Side-chain replacements in a minibinder for the biofilm growth-associated repressor

The target is the biofilm growth-associated repressor from Bacillota, or possibly one domain of it: MKEMEPYIEKAELLKALAHPTRLCIVHGLLESECNVNYIISCLELPQSTVSQQLGILRSKGIIEGRRKGTEVCYKVTNELAREIVRFLFFDQKQEEDS

The starting design is an 83-residue minibinder: SLQEREDARLLVIMLTAIAIAEQFYENRDEIPLRLLRFFARSFRRAVNRFRRAIAHTKNQGLLAARDQGVTLSRQLDAAVRNA

Predicted complex (target, then binder):
């Protein structure tokens, strides 16, 4: 086998998404890229836990951070991650049993 | 063909969602119940959408993924009930 990098990259993406906190974070960021404080509130998790998970998502290339004033806003930049999360949570925006 | 490309896209998405769901099931005792319940419900709805999207397919890979998704969804629902 001469080229394993695409398989390694996809495997790392899947492992990153197959975590309950990280999956919920990516879902929230698809709805609004400046949603970090809302995510922390809704998940009822410590800010340090959420920050650690954001770091993991950023290191895997799933999200990117941007400074916006005094805040850091994140957005989902990996297309496959976006498609998977939209597939899993498609009708959340349509008010079906939120 | 266009249909073959769409079938391949749907299959990749569904198999990936199944892999994620398998990890939730395997680690279910370490996941807060409210998150496990939320995921189980979301996955069940996603499986139902997948079933509708492939209602007329003869693609055996899609049909197998459908069956695998239904089975796993039932396992997750049972795990939530028994927690």
């Amino acid at each position: 086998m001469k080229e394993m990098e695409p398989y390694i990259e996809k495997a790392e993406l899947l492992k990153a998404l197959a975590h309950p906190t990280r999956l919920c974070i990516v879902h929230g960021l698809l709805e609004s890229e400046c949603n970090v404080n809302y995510i922390i509130s809704c998940l009822e998790l410590p800010q340090s836990t959420v920050s650690q998970q954001l770091g993991i998502l950023r290191s895997k290339g799933i999200i990117e951070g941007r400074r916006k004033g005094t805040e850091v806003c994140y957005k989902v930049t990996n297309e496959l991650a976006r498609e998977i999360v939209r597939f899993l949570f498609f009708d959340q925006k349509q008010e079906e049993d939120s | 063909s266009l249909q073959e490309r769409e079938d391949a896209r749907l299959l990749v998405i569904m198999l990936t969602a199944i892999a994620i769901a398998e990890q939730f099931y395997e680690n279910r005792d370490e996941i807060p119940l409210r998150l496990l319940r939320f995921f189980a419900r979301s996955f069940r709805r996603a499986v139902n959408r997948f079933r509708r999207a492939i209602a007329h397919t003869k693609n055996q890979g899609l049909l197998a993924a459908r069956d695998q998704g239904v089975t796993l969804s039932r396992q997750l629902d049972a795990a939530v009930r028994n927690a």

The site draws on two stretches of the target. One includes Lys10, Leu14, Ala18, Pro20 and Leu23, and the other includes Leu80, Glu83, Ile84, Phe87, Leu88, Phe89 and Gln92. The binder lays its first two helices across this largely hydrophobic surface. Nothing here is measured in a laboratory: the structures are computed, and each effect is judged from the predicted interface.

1. Does p.Val12Glu reduce the binder's predicted affinity for the target? No, predicted affinity seems to increase. Val12, on the binder's first helix, has no lasting partner, whereas glutamate forms a salt bridge with target Lys10 and rests against target Leu80. Binder Ile13 also picks up target Ile84. Glutamate probably suits this spot because its carboxylate meets a positive charge while its carbon stem covers a leucine. We carry this replacement forward.

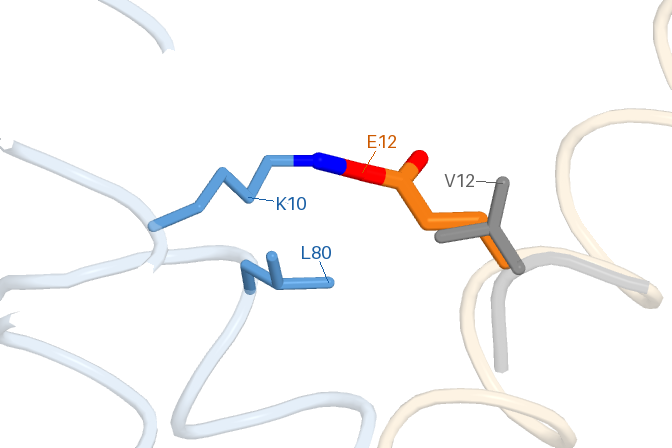
The replacement p.Val12Glu beside target Lys10 and Leu80, with the old side chain gray, the new one orange and target residues blue. These views use one predicted model apiece and draw its polar contacts as dashes; the description keeps to bonds found in a majority of the models.

2. Does p.Glu12Val together with p.Ala19Val impair modelled binding? Yes, binding is predicted to suffer. Returning to valine gives up target Lys10 and Leu80, and binder Ile13 loses target Ile84. Farther along the first helix, Ala19 only grazes target Leu14, and Val19 finds no stable contact. The first mutant points to the loss of glutamate as a likely cause, though the effect of Val19 alone is unknown. We keep neither replacement.

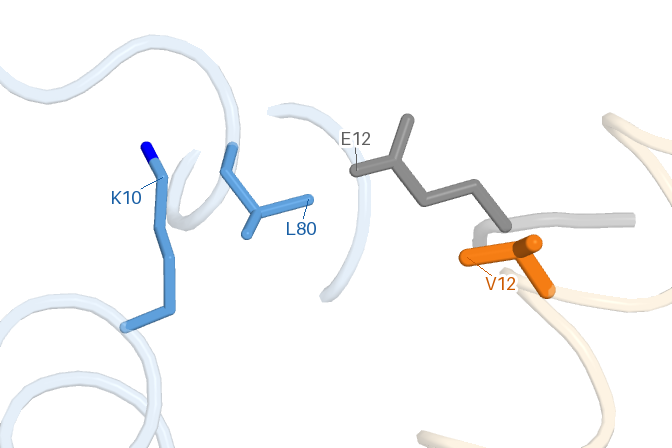
The replacement p.Glu12Val, with target Lys10 and Leu80.

3. Does p.Leu35Asp give better predicted affinity than the best design so far has? Yes, the computed affinity is better. On the binder's second helix, both leucine and aspartate lie against target Pro20, so the contacts do not explain the gain. A short, charged side chain may suit a position partly open to water, but that is conjecture. Asp35 joins Glu12 in the best design so far.

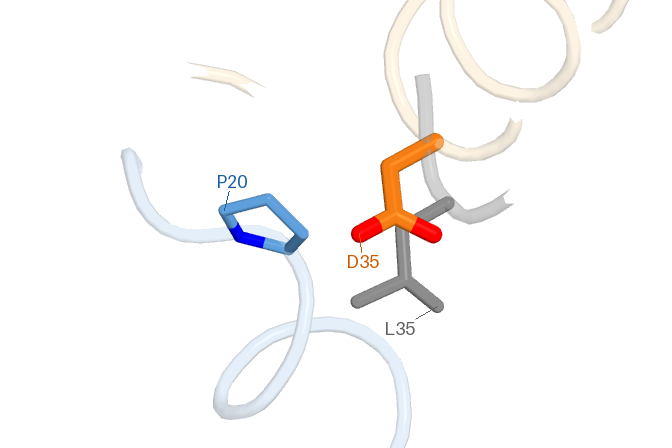
The replacement p.Leu35Asp next to target Pro20.

4. Should p.Phe24Leu go into a round of affinity maturation? It is optional, since predicted binding seems unaffected. Phe24, on the binder's first helix, spreads over target Ala18, His19, Pro20 and Leu23, while leucine retains only Ala18. Apparently a smaller hydrophobic group can serve here without the full reach of the ring. With no gain on offer, we stay with phenylalanine.

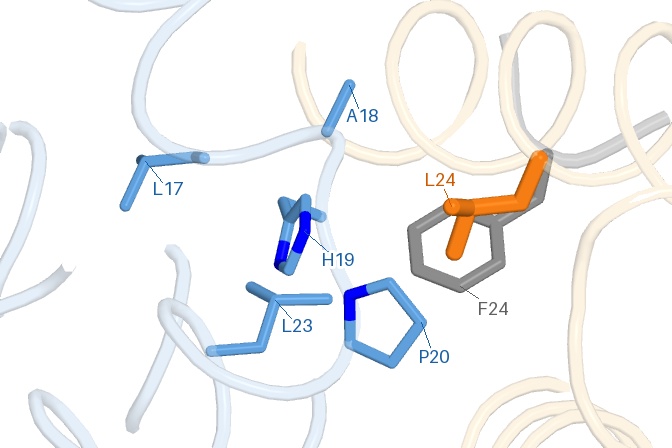
The replacement p.Phe24Leu among target Leu17, Ala18, His19, Pro20 and Leu23.

5. Is the p.Thr16Val mutant expected to be a poorer binder than the best design so far? No, it is modelled as an equivalent one. Thr16, on the binder's first helix, hydrogen-bonds to target Lys10 and touches target Leu14 and Ile84. Valine, similar in shape but without the hydroxyl, keeps only Ile84, while binder Phe38 gains target Gln92. The hydrogen bond therefore looks dispensable. We do not take up the replacement.

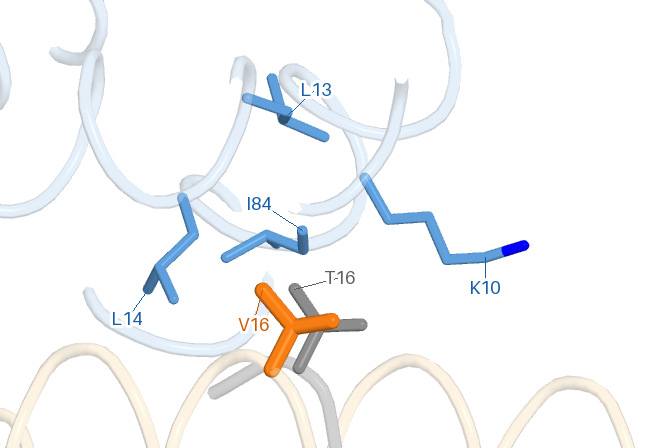
The replacement p.Thr16Val, with target Lys10, Leu13, Leu14 and Ile84.

6. Does a mutant carrying p.Ser42Met and p.Phe43Leu gain or lose predicted affinity? It is predicted to lose a great deal. On the binder's second helix, Ser42 sits against target Phe89 and Phe43 brushes target Leu88. The mutant cannot be placed reliably on the target, so we have no new contacts to read. Methionine may crowd a space that fits serine, or the lost ring may have supported the binder's fold, but we cannot separate the two. Both replacements are dropped.

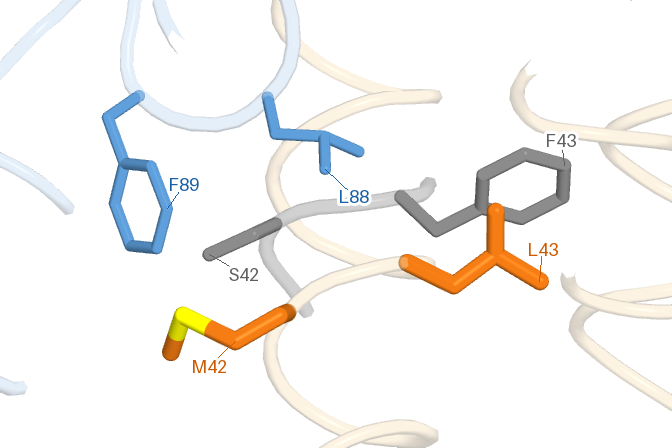
The replacements p.Ser42Met and p.Phe43Leu near target Leu88 and Phe89.

7. Does p.Phe24Gln reduce the binder's computed affinity? Yes, computed affinity seems to fall sharply. Glutamine only skims target Ala18, His19, Pro20 and Leu23, where phenylalanine sits snugly. Recall that leucine also gives up contacts here, yet is tolerated. The likelier trouble is thus polarity, since an amide is poorly repaid for leaving water to face a mostly nonpolar patch. The binder keeps Phe24.

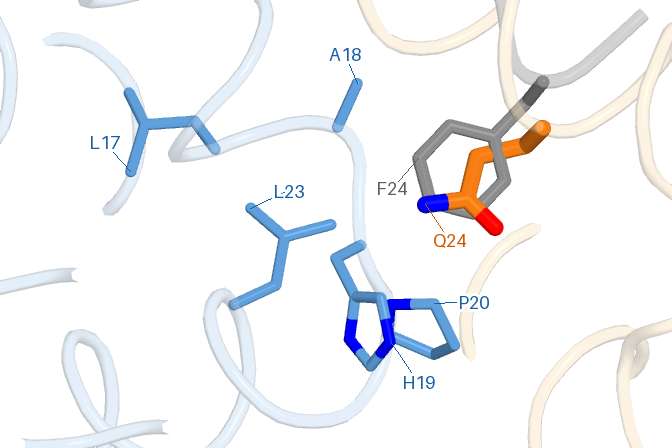
The replacement p.Phe24Gln among target Leu17, Ala18, His19, Pro20 and Leu23.

8. Do p.Ile13Arg and p.Arg45Glu together impair predicted binding? Yes, the predicted damage is severe. Binder Ile13 lies against target Glu83 and Phe87, while Arg45, on the binder's second helix, just reaches target Gln92. No trustworthy arrangement emerges for the mutant. A long, charged arginine may fit badly in isoleucine's place, and glutamate may be repelled by the target's acidic tail, but either or both could be responsible. We keep neither.

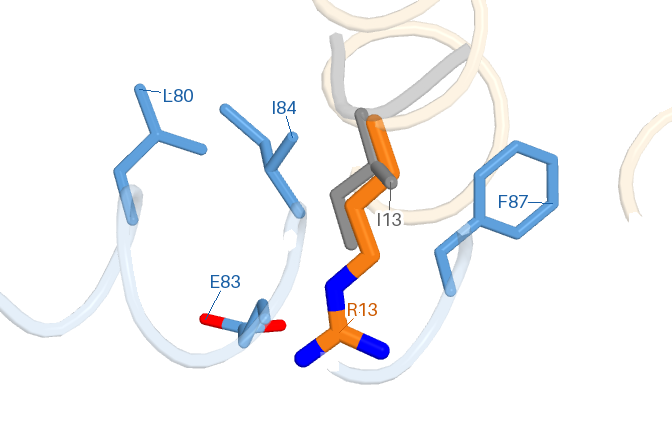
The replacement p.Ile13Arg, laid onto the earlier design's pose, with target Leu80, Glu83, Ile84 and Phe87.

9. Does p.Phe24Glu with p.Phe50Trp give better modelled affinity than the best design so far has? No, modelled affinity is far poorer. Binder Phe24 covers the patch around target Pro20, and Phe50, on the binder's second helix, meets target Phe87. With both replaced, the binder's position becomes uncertain. The glutamine result makes a charge at position 24 suspect, although the bulkier tryptophan may contribute too. We set the pair aside.

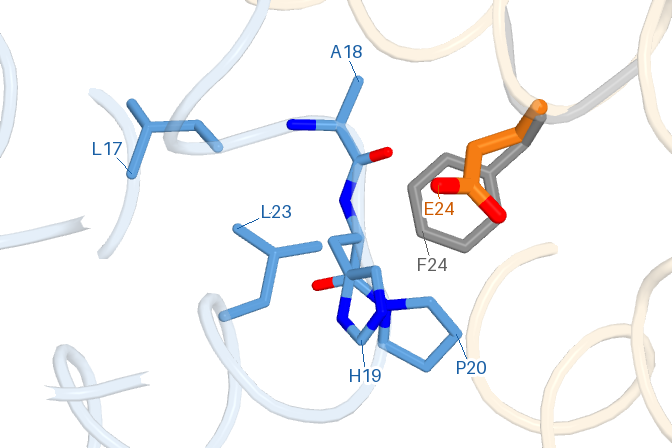
The replacement p.Phe24Glu, overlaid on the earlier design's pose, with target Ala18, His19, Pro20 and Leu23.

10. Should p.Glu12Ile go forward into affinity maturation? No, it seems to undermine predicted binding badly. Isoleucine cannot form the salt bridge to target Lys10, and it hardly reaches target Leu80. As with valine, a branched hydrophobic side chain appears to be no substitute for glutamate, though the contacts do not explain why this loss is so large. The binder retains Glu12.

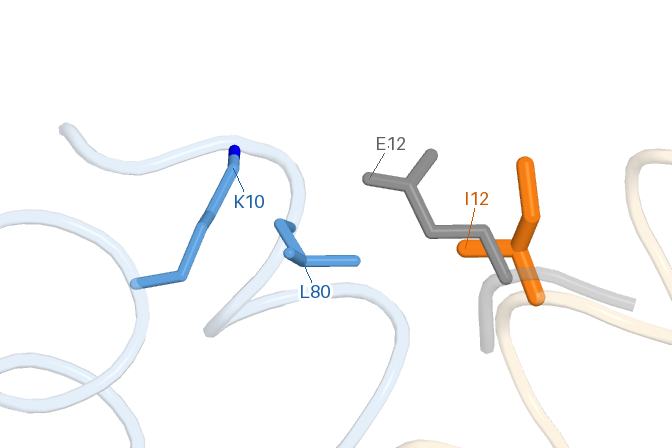
The replacement p.Glu12Ile beside target Lys10 and Leu80.

11. Is the mutant with p.Glu12Lys and p.Arg45Phe a poorer predicted binder than the best design so far? Yes, it is expected to bind less well. Lysine preserves the contact with target Leu80, but puts a positive charge near target Lys10 in place of the salt bridge. Binder Phe45 settles against target Gln92, which arginine only grazes. Losing the charge pair is a reading that fits the other mutants at position 12, although the share due to Phe45 is unknown. Neither is carried forward.

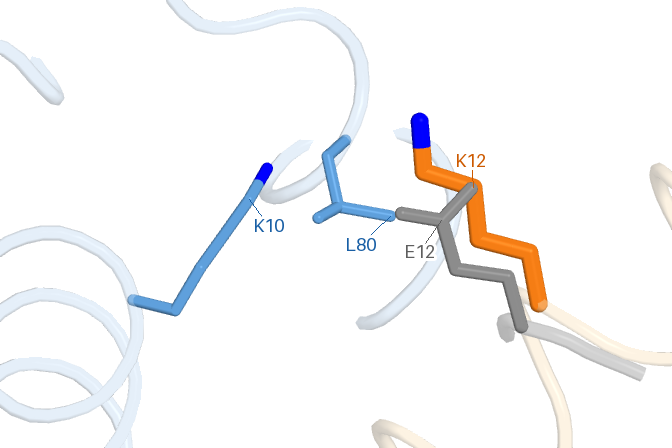
The replacement p.Glu12Lys, with target Lys10 and Leu80.

12. Does the p.Ile13Ala mutant gain or lose computed affinity? It loses heavily in the prediction. Isoleucine reaches from the binder's first helix to target Glu83 and Phe87, and with alanine there is no dependable model of the complex. Because this lone replacement removes bulk and adds no charge, it suggests that position 13 has a hydrophobic space to fill. Isoleucine stays.

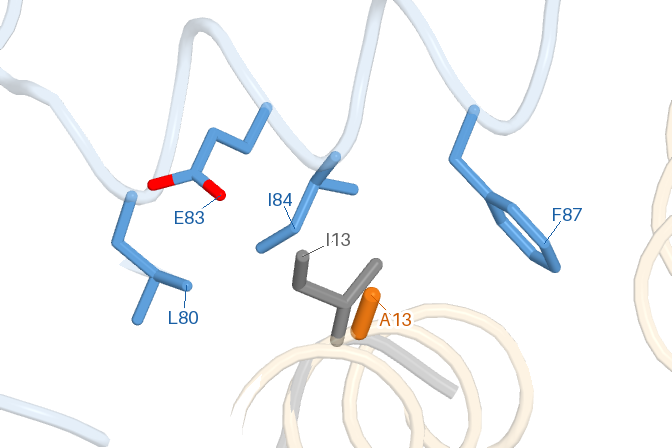
The replacement p.Ile13Ala, laid onto the earlier design's pose, near target Leu80, Glu83, Ile84 and Phe87.

13. Does p.Ala17Glu reduce the binder's expected affinity? Yes, predicted affinity seems to drop steeply. Ala17, on the binder's first helix, presses its methyl group against target Phe87, and the glutamate mutant finds no convincing placement. Glutamate probably brings too much bulk, an unpaired charge, or both into a close hydrophobic fit. Compare position 12, where the same side chain has a lysine to pair with. We keep alanine.

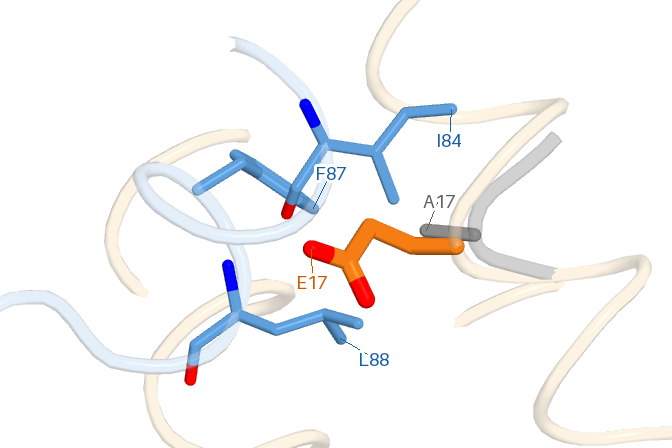
The replacement p.Ala17Glu, overlaid on the earlier design's pose, with target Ile84, Phe87 and Leu88.

14. Does p.Phe38Tyr impair modelled binding? No, binding is predicted to remain intact. From the binder's second helix, either ring leans on target Phe89, and tyrosine adds a hydrogen bond to target Gln92. That bond may merely replace bonds both groups would make with water, leaving no net benefit. The best design so far is unchanged.

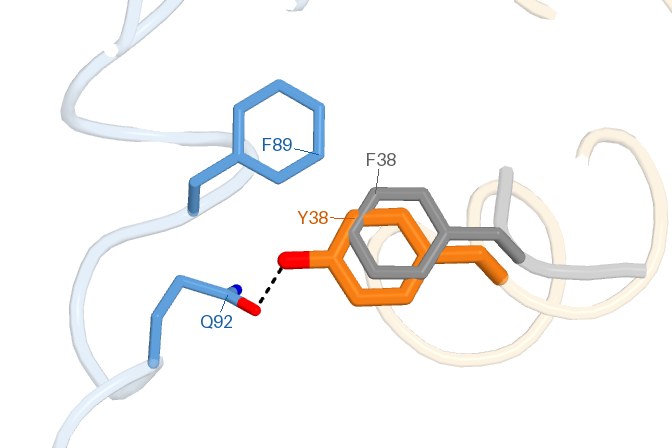
The replacement p.Phe38Tyr beside target Phe89 and Gln92.

15. Does p.Thr57Ser give better predicted affinity than the best design so far has? No, predicted affinity is about equal. Position 57 lies in a binder loop, where neither residue makes a persistent contact with the target. Removing a methyl group away from the interface presumably changes little, and we leave threonine in place.

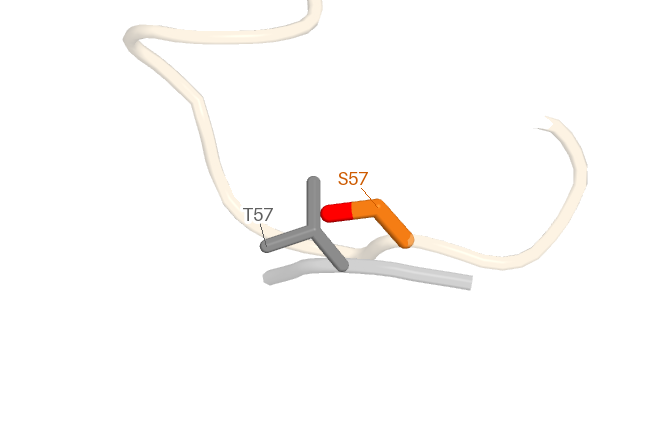
The replacement p.Thr57Ser, with no target residue near enough to draw.

16. Does p.Phe39Val belong in a round of affinity maturation? No, it seems to weaken predicted binding greatly. Phe39, on the binder's second helix, touches target Leu23 and Leu88, linking the two stretches of the site. With valine, the prediction cannot settle where the binder sits. Valine is probably too short to span those leucines, and it is also less favorable in a helix. We retain the ring.

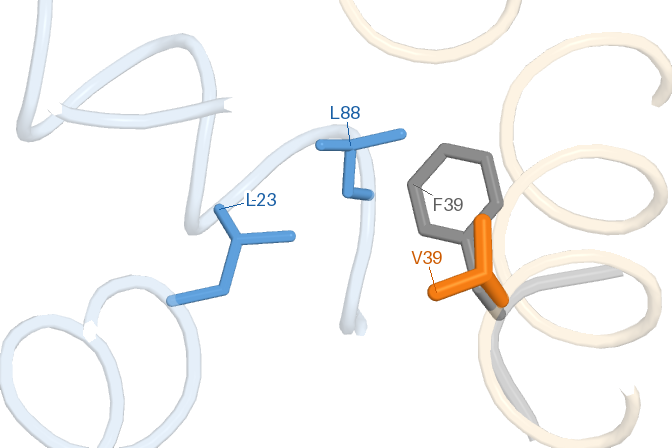
The replacement p.Phe39Val, laid onto the earlier design's pose, with target Leu23 and Leu88.

17. Is the mutant with p.Met14Ala and p.Thr16Gly expected to be a poorer binder than the best design so far? No, it is predicted to be a better one. On the binder's first helix, Ala14 still touches target Phe87, as methionine does. Binder Gly16 gives up the hydrogen bond to target Lys10 and only skims target Leu14 and Ile84. Elsewhere, binder Phe43 and Ala46 gain contact with target Leu88, while binder Ala19 loses target Leu14. Smaller side chains may let the second helix settle closer, but neither replacement can take the credit alone. We carry both forward.

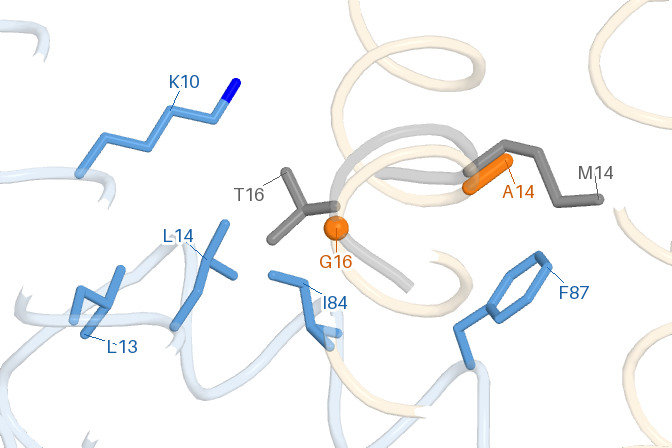
The replacements p.Thr16Gly and p.Met14Ala, with target Lys10, Leu13, Leu14, Ile84 and Phe87.

18. Does the p.Phe50Leu mutant gain or lose modelled affinity against the best design so far? Neither, as affinity is predicted to be conserved. Leucine takes over the ring's contact with target Phe87, although binder Ala14 loses that same residue and binder Phe43 loses target Leu88. Hydrophobic contact seems sufficient at position 50, without an aromatic ring. We keep phenylalanine.

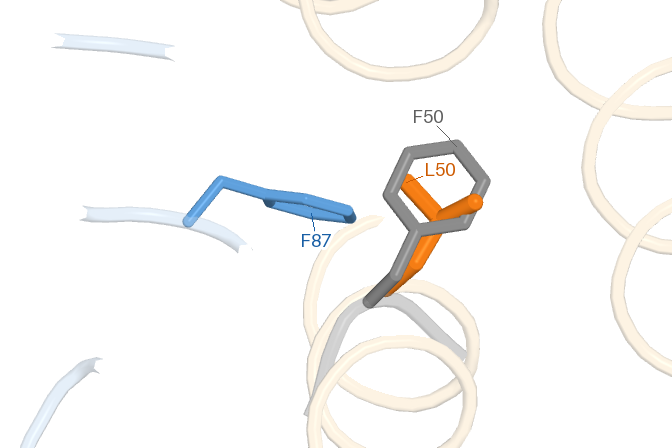
The replacement p.Phe50Leu next to target Phe87.

The best design overall combines p.Val12Glu, p.Met14Ala, p.Thr16Gly and p.Leu35Asp. It is predicted to bind far better than the starting design, and its interface is modelled with confidence.

Its sequence is: SLQEREDARLLEIALGAIAIAEQFYENRDEIPLRDLRFFARSFRRAVNRFRRAIAHTKNQGLLAARDQGVTLSRQLDAAVRNA

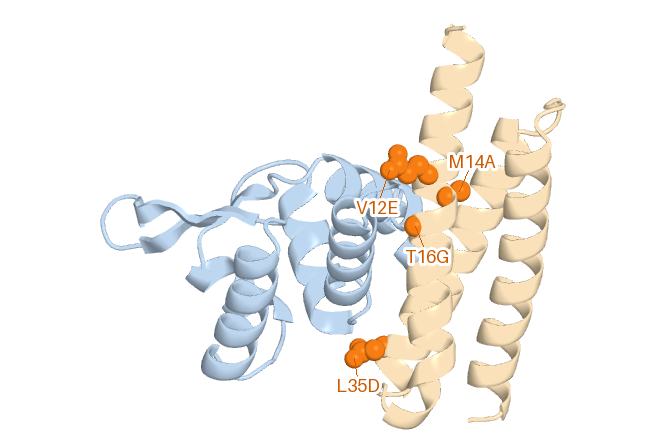
The whole final complex, with the target pale blue, the binder pale orange and the side chains that differ from the start as orange spheres.

So what does this target want from a binder? The predictions favor a hydrophobic face fitted around target Phe87 and Leu88 and extending to the patch at target Pro20. On the binder, that means bulky nonpolar side chains at Ile13 and Phe39, a small one at Ala17, and phenylalanine or leucine at positions 24 and 50. They also favor binder Glu12 opposite target Lys10, aspartate at binder position 35, and the small binder residues Ala14 and Gly16 taken together. Around this face, the final model has salt bridges from binder Arg9 to target Glu83 and from binder Arg45 to target Asp91 and Glu95, though no mutant isolates their worth.

The predictions disfavor trading the binder's Glu12 for a hydrophobic or positive side chain, cutting Ile13 or Phe39 down to a small residue, putting a large charged group at position 17, or making position 24 polar. Methionine at 42 combined with leucine at 43 is also best avoided. An added hydrogen bond at binder position 38 brings no predicted gain, so give priority to hydrophobic fit and the charge pair with target Lys10.